Antibody variants against PqqD

The target is coenzyme PQQ synthesis protein D (PqqD) from Clostridia: MKLKKEFLCHTTDQEAMLVPTGRAGFAGLVRGNKTLGIILNLLEKETTEAEIIAAMKARFDAPEEVLARDVRTALQNLRDVGALAE

The starting antibody Fv, numbered sequentially along each chain: VH: EVQLVESGGGVVQPGRSLRLSCAASGFTFSDYNMHWVRQAPGKGPEWVAVILRSLGFTHSADSVKGRFTISRDNSFNTLYLQMNSLGPEDTAVYYCARALHVDSGTGLRDYFDFWGQGTLVTVSS VL: QSVLTQPPSVSGAPGQRVTISCTGSSSNPGYFNAVHWYQQLPGRAPKLLIFDNNRRPSGVPDRFSGSKSGTSASLAITGLQTEDEAYYYCQSGHPLIVSAVFGGGTKVTVL

In silico complex, binder last:
Amino acid sequence: MKLKKEFLCHTTDQEAMLVPTGRAGFAGLVRGNKTLGIILNLLEKETTEAEIIAAMKARFDAPEEVLARDVRTALQNLRDVGALAE
Amino acid sequence: EVQLVESGGGVVQPGRSLRLSCAASGFTFSDYNMHWVRQAPGKGPEWVAVILRSLGFTHSADSVKGRFTISRDNSFNTLYLQMNSLGPEDTAVYYCARALHVDSGTGLRDYFDFWGQGTLVTVSS
Amino acid sequence: QSVLTQPPSVSGAPGQRVTISCTGSSSNPGYFNAVHWYQQLPGRAPKLLIFDNNRRPSGVPDRFSGSKSGTSASLAITGLQTEDEAYYYCQSGHPLIVSAVFGGGTKVTVL
């Protein structure tokens, strides 16, 4: 899975944005925190849920089940707005 | 003291345009997402549009998309709403609102900690 | 047609407790995370009352409280006073898309 190329990822140290362009249609403006930004950056290349969870474990001192839940929720929300290419 | 003062409302015919302004003072305007929220007579509030503090990205409700454009001038601490092709369904009090956000999981959720007094737009033939 | 459902009215005598519900549907999952509440006095702009389900901004009396369970949120007013007669709105939004959605409002009448 990866981000569709019609979406531009923009991140800061505080927040992340996913901006629809061109043929993305009216997907809306996505906005999230720094955690979403890391997930979006990993999705710029083909990856898997398991790889994203592993990368989050390397970056955060949090229980794996919390990180896995946050990743699964973010991926499902990104699917729902049409931002993922599977 | 935080102040938001809307202006530019009035009575217009269907198909006409209006530009609303909101003058902000008492806070660092450029640090906040700003929204327009409208309220038709006897109804609850309806969200209209947002402009982000970062890079000025915008999003509008489906009911106004393509007709209304939100913009800001951080040099003059002013928020704008350009309203084109007005119809009777756009009759409402228009509020500008300052947003804060809640950080939850991966999302940021705006809520409105300060509202102006509103400006009335009436679209009638 | 509001995505968030509130009762049109509730009433109570001075000193009583009233509660106002705000219910989303399971098909709108963004409403599970954060619900905010606003008071609107007659002829006035809405004013933030509760944010993030149960948090009170400075200056809001502690007789106002919020809670959330599942797809439902509740605003409670204890020690009801005549100045509490107003409309009350809940607000939420999509978990990712920058937006907001409001309930249709509940009129509180003080008997």

All structures and binding effects here are model predictions, and experiments could tell a different story.

1. The first variant pairs heavy T106→L with light I97→M. The threonine, in CDR-H3, shares a backbone hydrogen bond with target N33 and rests against T35, L36 and A74; the isoleucine, in CDR-L3, touches target G28 and V81. The prediction is essentially unchanged, so the starting design remains the reference. Leucine keeps the threonine's contacts and methionine adds target F26, suggesting that both sites accept other nonpolar side chains.

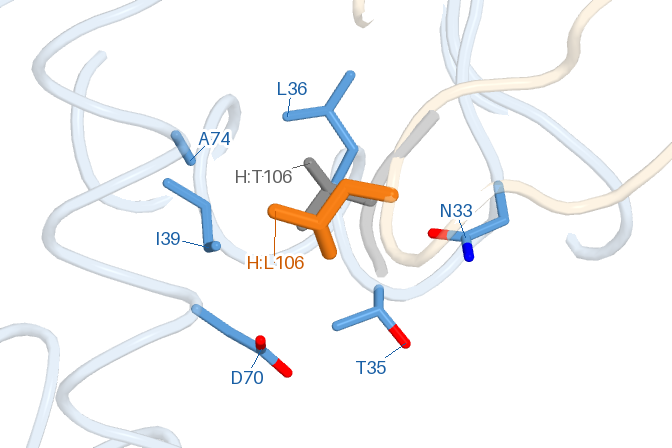
Heavy T106→L near target N33, T35, L36 and A74, with the old side chain gray, the new one orange and target residues blue. Only one of the repeated predictions is pictured each time, with dashes for its possible hydrogen bonds; the description keeps to bonds found in a majority of the models.

2. Heavy G107→D and L108→I alter neighbors in CDR-H3, where the glycine grazes target R31, G32 and N33 and the leucine lies against them. The variant draws level with the reference in silico and is set aside. Isoleucine covers the same stretch, as one might expect of leucine's isomer, while aspartate only brushes target N33.

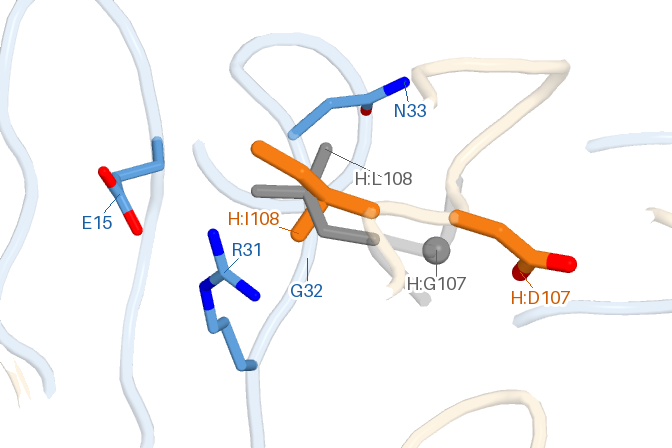
Heavy G107→D and L108→I beside target R31, G32 and N33.

3. Heavy S54→V replaces a CDR-H2 serine hydrogen-bonded to target E15, and light A34→Y replaces a CDR-L1 alanine with no steady target contact. The modelled interaction gets stronger, and this becomes the reference. Valine nestles against target E15 and M17, while heavy F57 gains target H10 and heavy L108 gains target E15. Nonpolar packing may be worth more here than the hydrogen bond, though the tyrosine, still out of contact, could contribute indirectly.

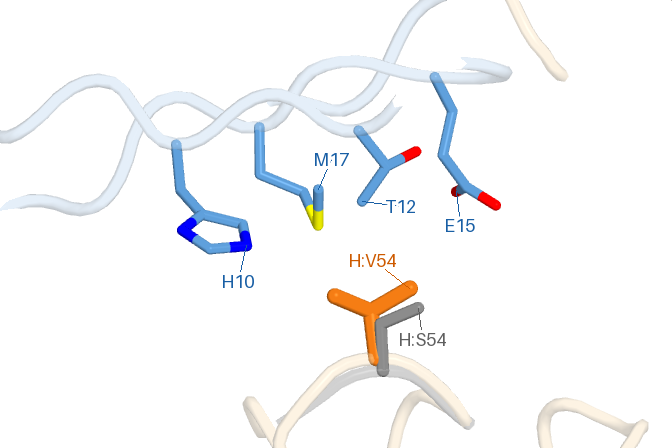
Heavy S54→V with target H10, T12, E15 and M17.

4. Heavy H59→D changes a CDR-H2 residue lying on target G28 and L29, and heavy G107→H changes the glycine skimming target R31 to N33. No real difference is predicted, and the reference stays. Aspartate keeps the packing and hydrogen-bonds to the target L29 backbone, and the new histidine bonds to target N77. These bonds may only repay the cost of taking polar groups out of water.

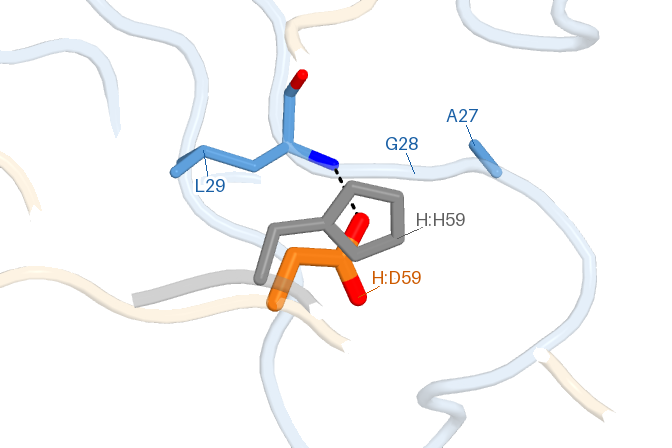
Heavy H59→D next to target A27, G28 and L29.

5. Heavy F57→Y adds a hydroxyl to the CDR-H2 ring that touches target H10, M17, V19 and L29. The computed result is a tie, leaving the reference in place. Tyrosine holds only target V19 and L29, so the exact seating of this ring seems to have some latitude.

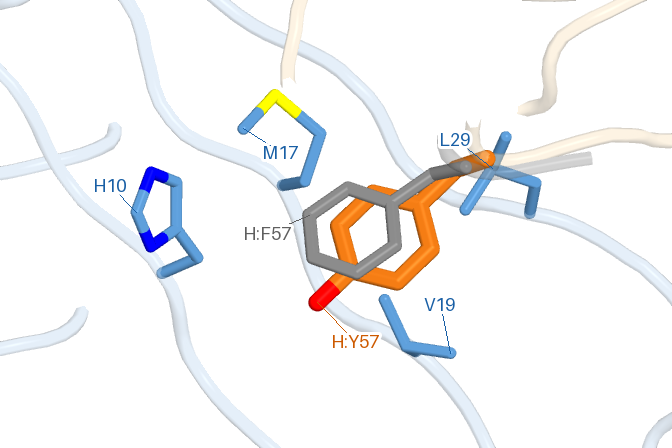
Heavy F57→Y among target H10, M17, V19 and L29.

6. Heavy T106→N comes with heavy L108→V. The threonine sits on target T35, L36 and A74, and the leucine spans target E15 and R31 to N33. The pair underperforms in silico and is dropped. Asparagine keeps the backbone bond to target N33 and adds one to the D70 backbone, but loses T35; the shorter valine loses target E15. Thinner nonpolar packing is a plausible cause, at either site or both.

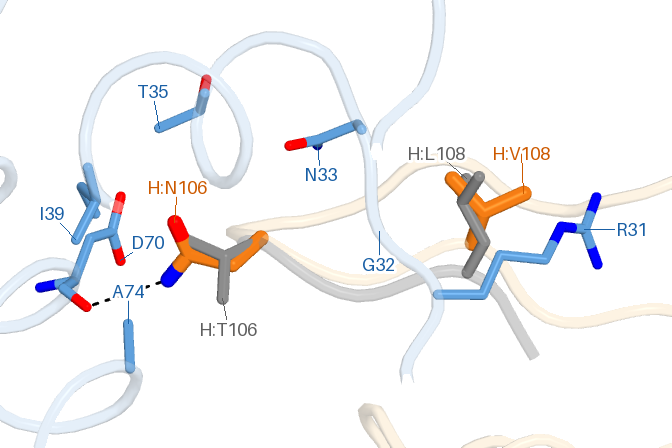
Heavy T106→N and L108→V with target R31, N33, T35, D70 and A74.

7. Heavy R53→T takes out a CDR-H2 arginine that forms a salt bridge with target E15. This swap comes out ahead in the prediction and joins the reference. Threonine makes no steady target contact, so the gain may lie in what is removed: in the starting model, the arginine also sits near the like charge of target R31. Repulsion, or the cost of ordering a long side chain, could outweigh the salt bridge.

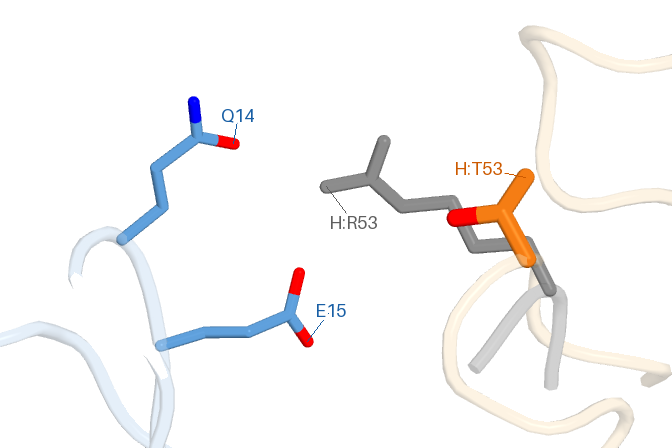
Heavy R53→T near target Q14 and E15.

8. Heavy V54→I and F57→W enlarge a valine now touching target E15 and a phenylalanine on target M17 and V19. The modelled interaction holds steady, and neither swap is kept. Isoleucine extends to target T12 and M17, while tryptophan reaches the same partners as before. This face appears to have room for bulk without rewarding it.

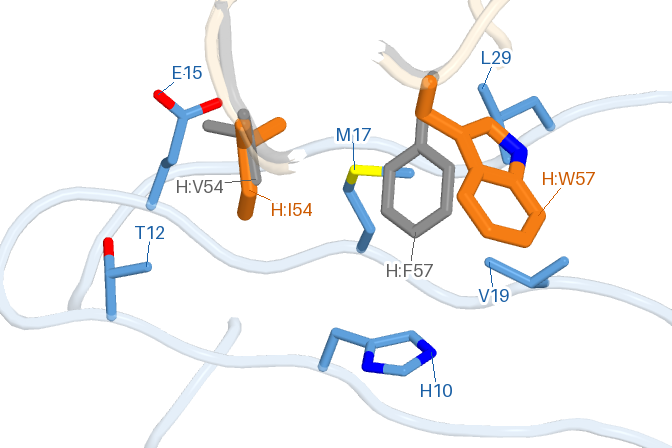
Heavy V54→I and F57→W against target T12, E15, M17 and V19.

9. Heavy L52→M and light L96→T replace two leucines. The first, in CDR-H2, touches target M17 and R31; the second, in CDR-L3, contacts target V30, L36 and N77 and bonds backbone to backbone with R31. The variant falls far behind in the prediction and is discarded. It has no reliable docked position, so new contacts cannot be read. A short, polar threonine may fill the light-chain site poorly, but the methionine could also be responsible.

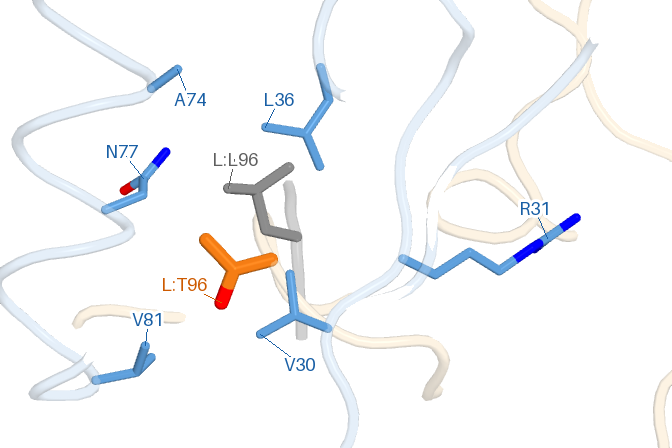
Light L96→T, overlaid on the reference pose, with target V30, R31, L36 and N77.

10. Heavy D103→N neutralizes a CDR-H3 aspartate hydrogen-bonded to target N33. The swap is expected to make little difference, and the reference stands. Asparagine makes the bond too, which suggests that the charge is dispensable.

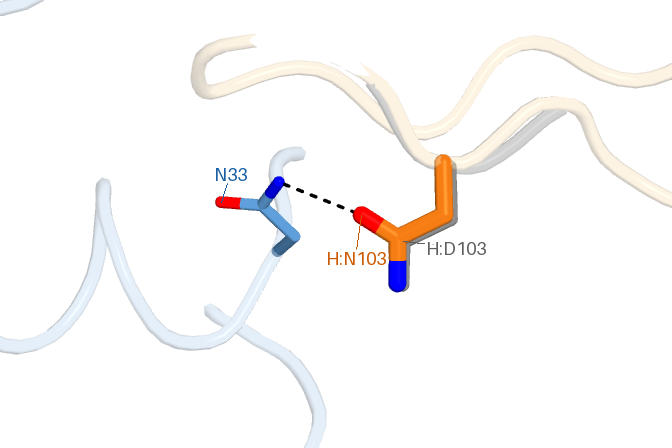
Heavy D103→N beside target N33.

11. Heavy T58→V alters a CDR-H2 residue that only brushes target L29, while heavy L108→I revisits the leucine on target E15 and R31 to N33. The variant matches the reference in silico without displacing it. Valine stays peripheral, and isoleucine preserves the leucine's contacts, again looking like a workable substitute.

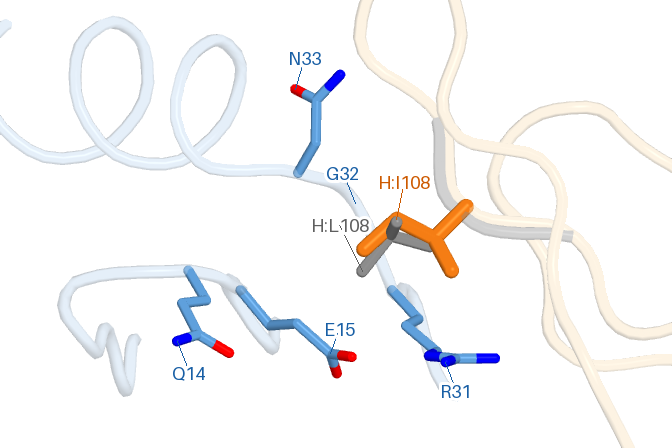
Heavy L108→I with target E15, R31, G32 and N33.

12. Light G30→R in CDR-L1 and light P57→S in CDR-L2 change residues with no steady hold on the target. The variant outperforms the reference in silico and takes its place. Arginine reaches target D80 and forms a salt bridge, while serine remains out of contact. The new charge pair is the likelier explanation, although the swaps are not tested separately.

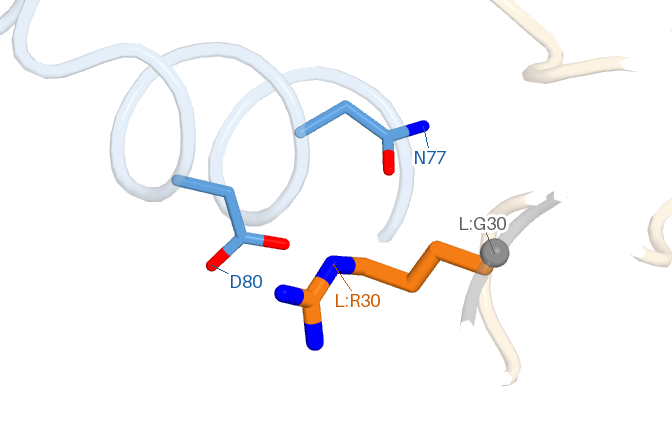
Light G30→R near target N77 and D80.

13. Heavy G107→N, on its own, puts a side chain on the glycine skimming target G32 and N33. The modelled interaction gets weaker, so glycine stays. Asparagine hardly meets target N33; elsewhere, light H94 loses target N77 while heavy D103 and light L96 gain contacts. These shifts give no clear explanation, and since aspartate and histidine were tolerated in earlier pairs, glycine is not evidently required.

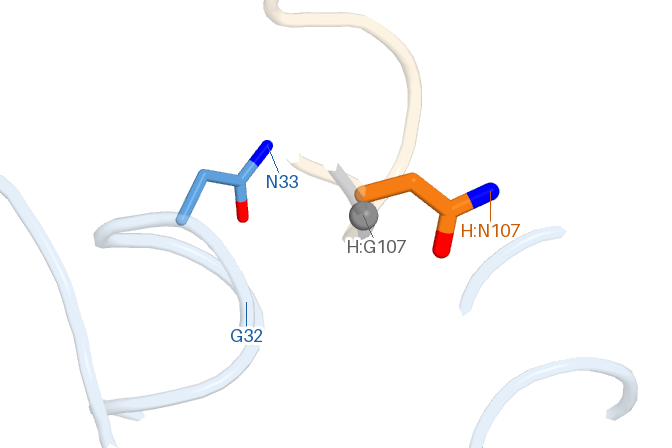
Heavy G107→N beside target G32 and N33.

14. Heavy R109→L replaces a CDR-H3 arginine that has no steady target contact. The swap is expected to hurt and is not kept. Leucine makes no steady contact either, and heavy L108 and light L96 actually gain some, so the contacts do not explain the loss. The arginine might help shape the loop.

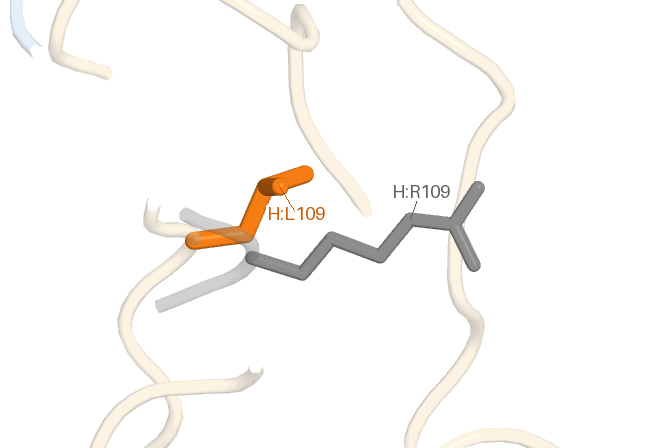
Heavy R109→L, with no target residue close enough to draw.

15. Heavy T106→S trims the threonine on target T35, L36 and A74, and heavy G107→N again replaces the glycine near target G32 and N33. The variant underperforms badly in silico and is dropped. Serine keeps the backbone bond to target N33 and the L36 contact but loses T35 and A74, while asparagine only grazes the target. Because heavy G107→N alone costs less in the prediction, the missing methyl group probably adds to the damage.

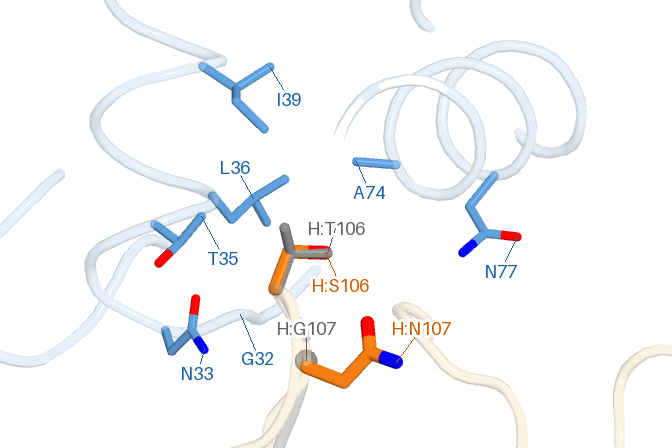
Heavy T106→S and G107→N with target N33, T35, L36 and A74.

16. Heavy D110→G removes the CDR-H3 carboxylate paired with target R31. The modelled interaction gets much weaker, and aspartate is retained. Glycine makes no steady contact, heavy L52 loses target R31, and heavy K65 loses its bond to the target A27 backbone; new contacts, including light H94 with target D80, do not compensate. The salt bridge likely anchors the interface, though glycine may also loosen the loop.

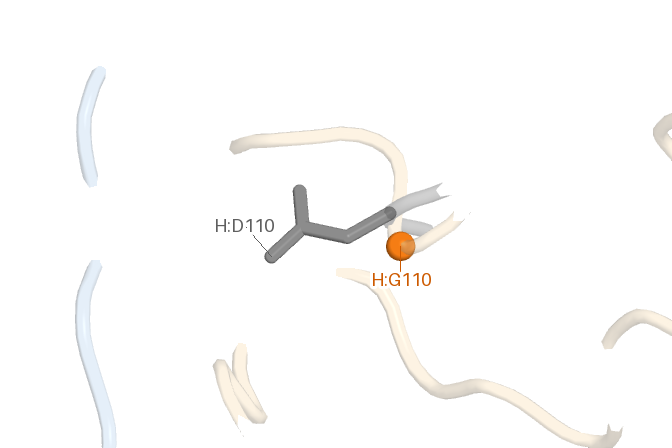
Heavy D110→G, with the reference overlaid on the variant's pose and no target residue close enough to draw.

17. Heavy L108→E puts a charge in place of the leucine covering target E15 and R31 to N33. It comes out far behind in the prediction, and the reference is unchanged. No trustworthy pose emerges. Target R31 might seem a good partner, but it already has heavy D110, and a carboxylate here would probably be partly buried near target E15. Leucine and isoleucine avoid that penalty.

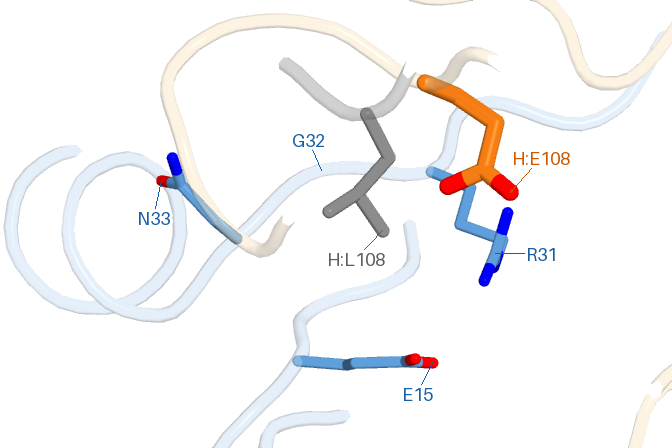
Heavy L108→E, overlaid on the reference pose, with target E15, R31, G32 and N33.

18. Light R30→Y exchanges the arginine paired with target D80 for an aromatic ring. The swap is expected to hurt, so arginine stays. Tyrosine only skims target D80, supporting the idea that positive charge, more than size, is what helps here.

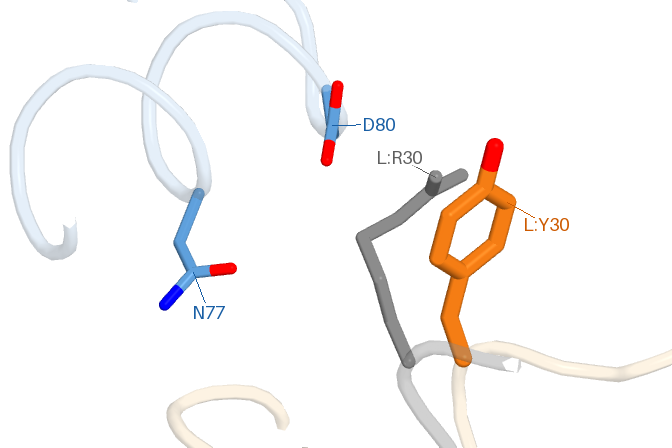
Light R30→Y near target N77 and D80.

The best design is the reference from variant 12, carrying heavy R53→T and S54→V with light G30→R, A34→Y and P57→S. It comes out far ahead of the start in the prediction, with a confidently modelled interface.

Its sequence is: VH: EVQLVESGGGVVQPGRSLRLSCAASGFTFSDYNMHWVRQAPGKGPEWVAVILTVLGFTHSADSVKGRFTISRDNSFNTLYLQMNSLGPEDTAVYYCARALHVDSGTGLRDYFDFWGQGTLVTVSS VL: QSVLTQPPSVSGAPGQRVTISCTGSSSNPRYFNYVHWYQQLPGRAPKLLIFDNNRRSSGVPDRFSGSKSGTSASLAITGLQTEDEAYYYCQSGHPLIVSAVFGGGTKVTVL

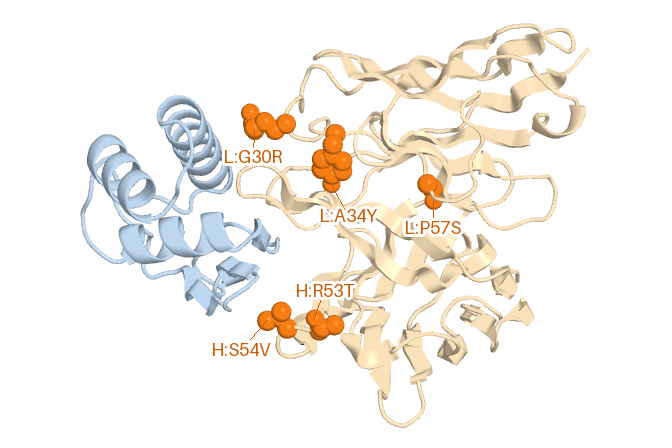
The final complex, with the target pale blue, the binder pale orange and side chains that differ from the start as orange spheres.

The predictions favor a binder that grips target L29 to N33 through backbone hydrogen bonds, here from light V98, light L96 and heavy T106, with nonpolar packing around them. Heavy 108 suits leucine or isoleucine, and heavy 106 suits threonine or leucine, both of which reach target T35, L36 and A74. Over target M17 and V19, valine or isoleucine at heavy 54 and an aromatic ring at heavy 57 fit comfortably. Two charge pairs are favored: heavy D110 with target R31, and light R30 with target D80.

The models argue against arginine at heavy 53, despite its salt bridge, and against glutamate at heavy 108, asparagine at heavy 107 and leucine in place of heavy R109. Serine or asparagine at heavy 106, and changes to heavy L52 and light L96, also look risky, though these are seen only in paired swaps. Extra bulk or hydrogen bonds do not reliably improve predicted binding.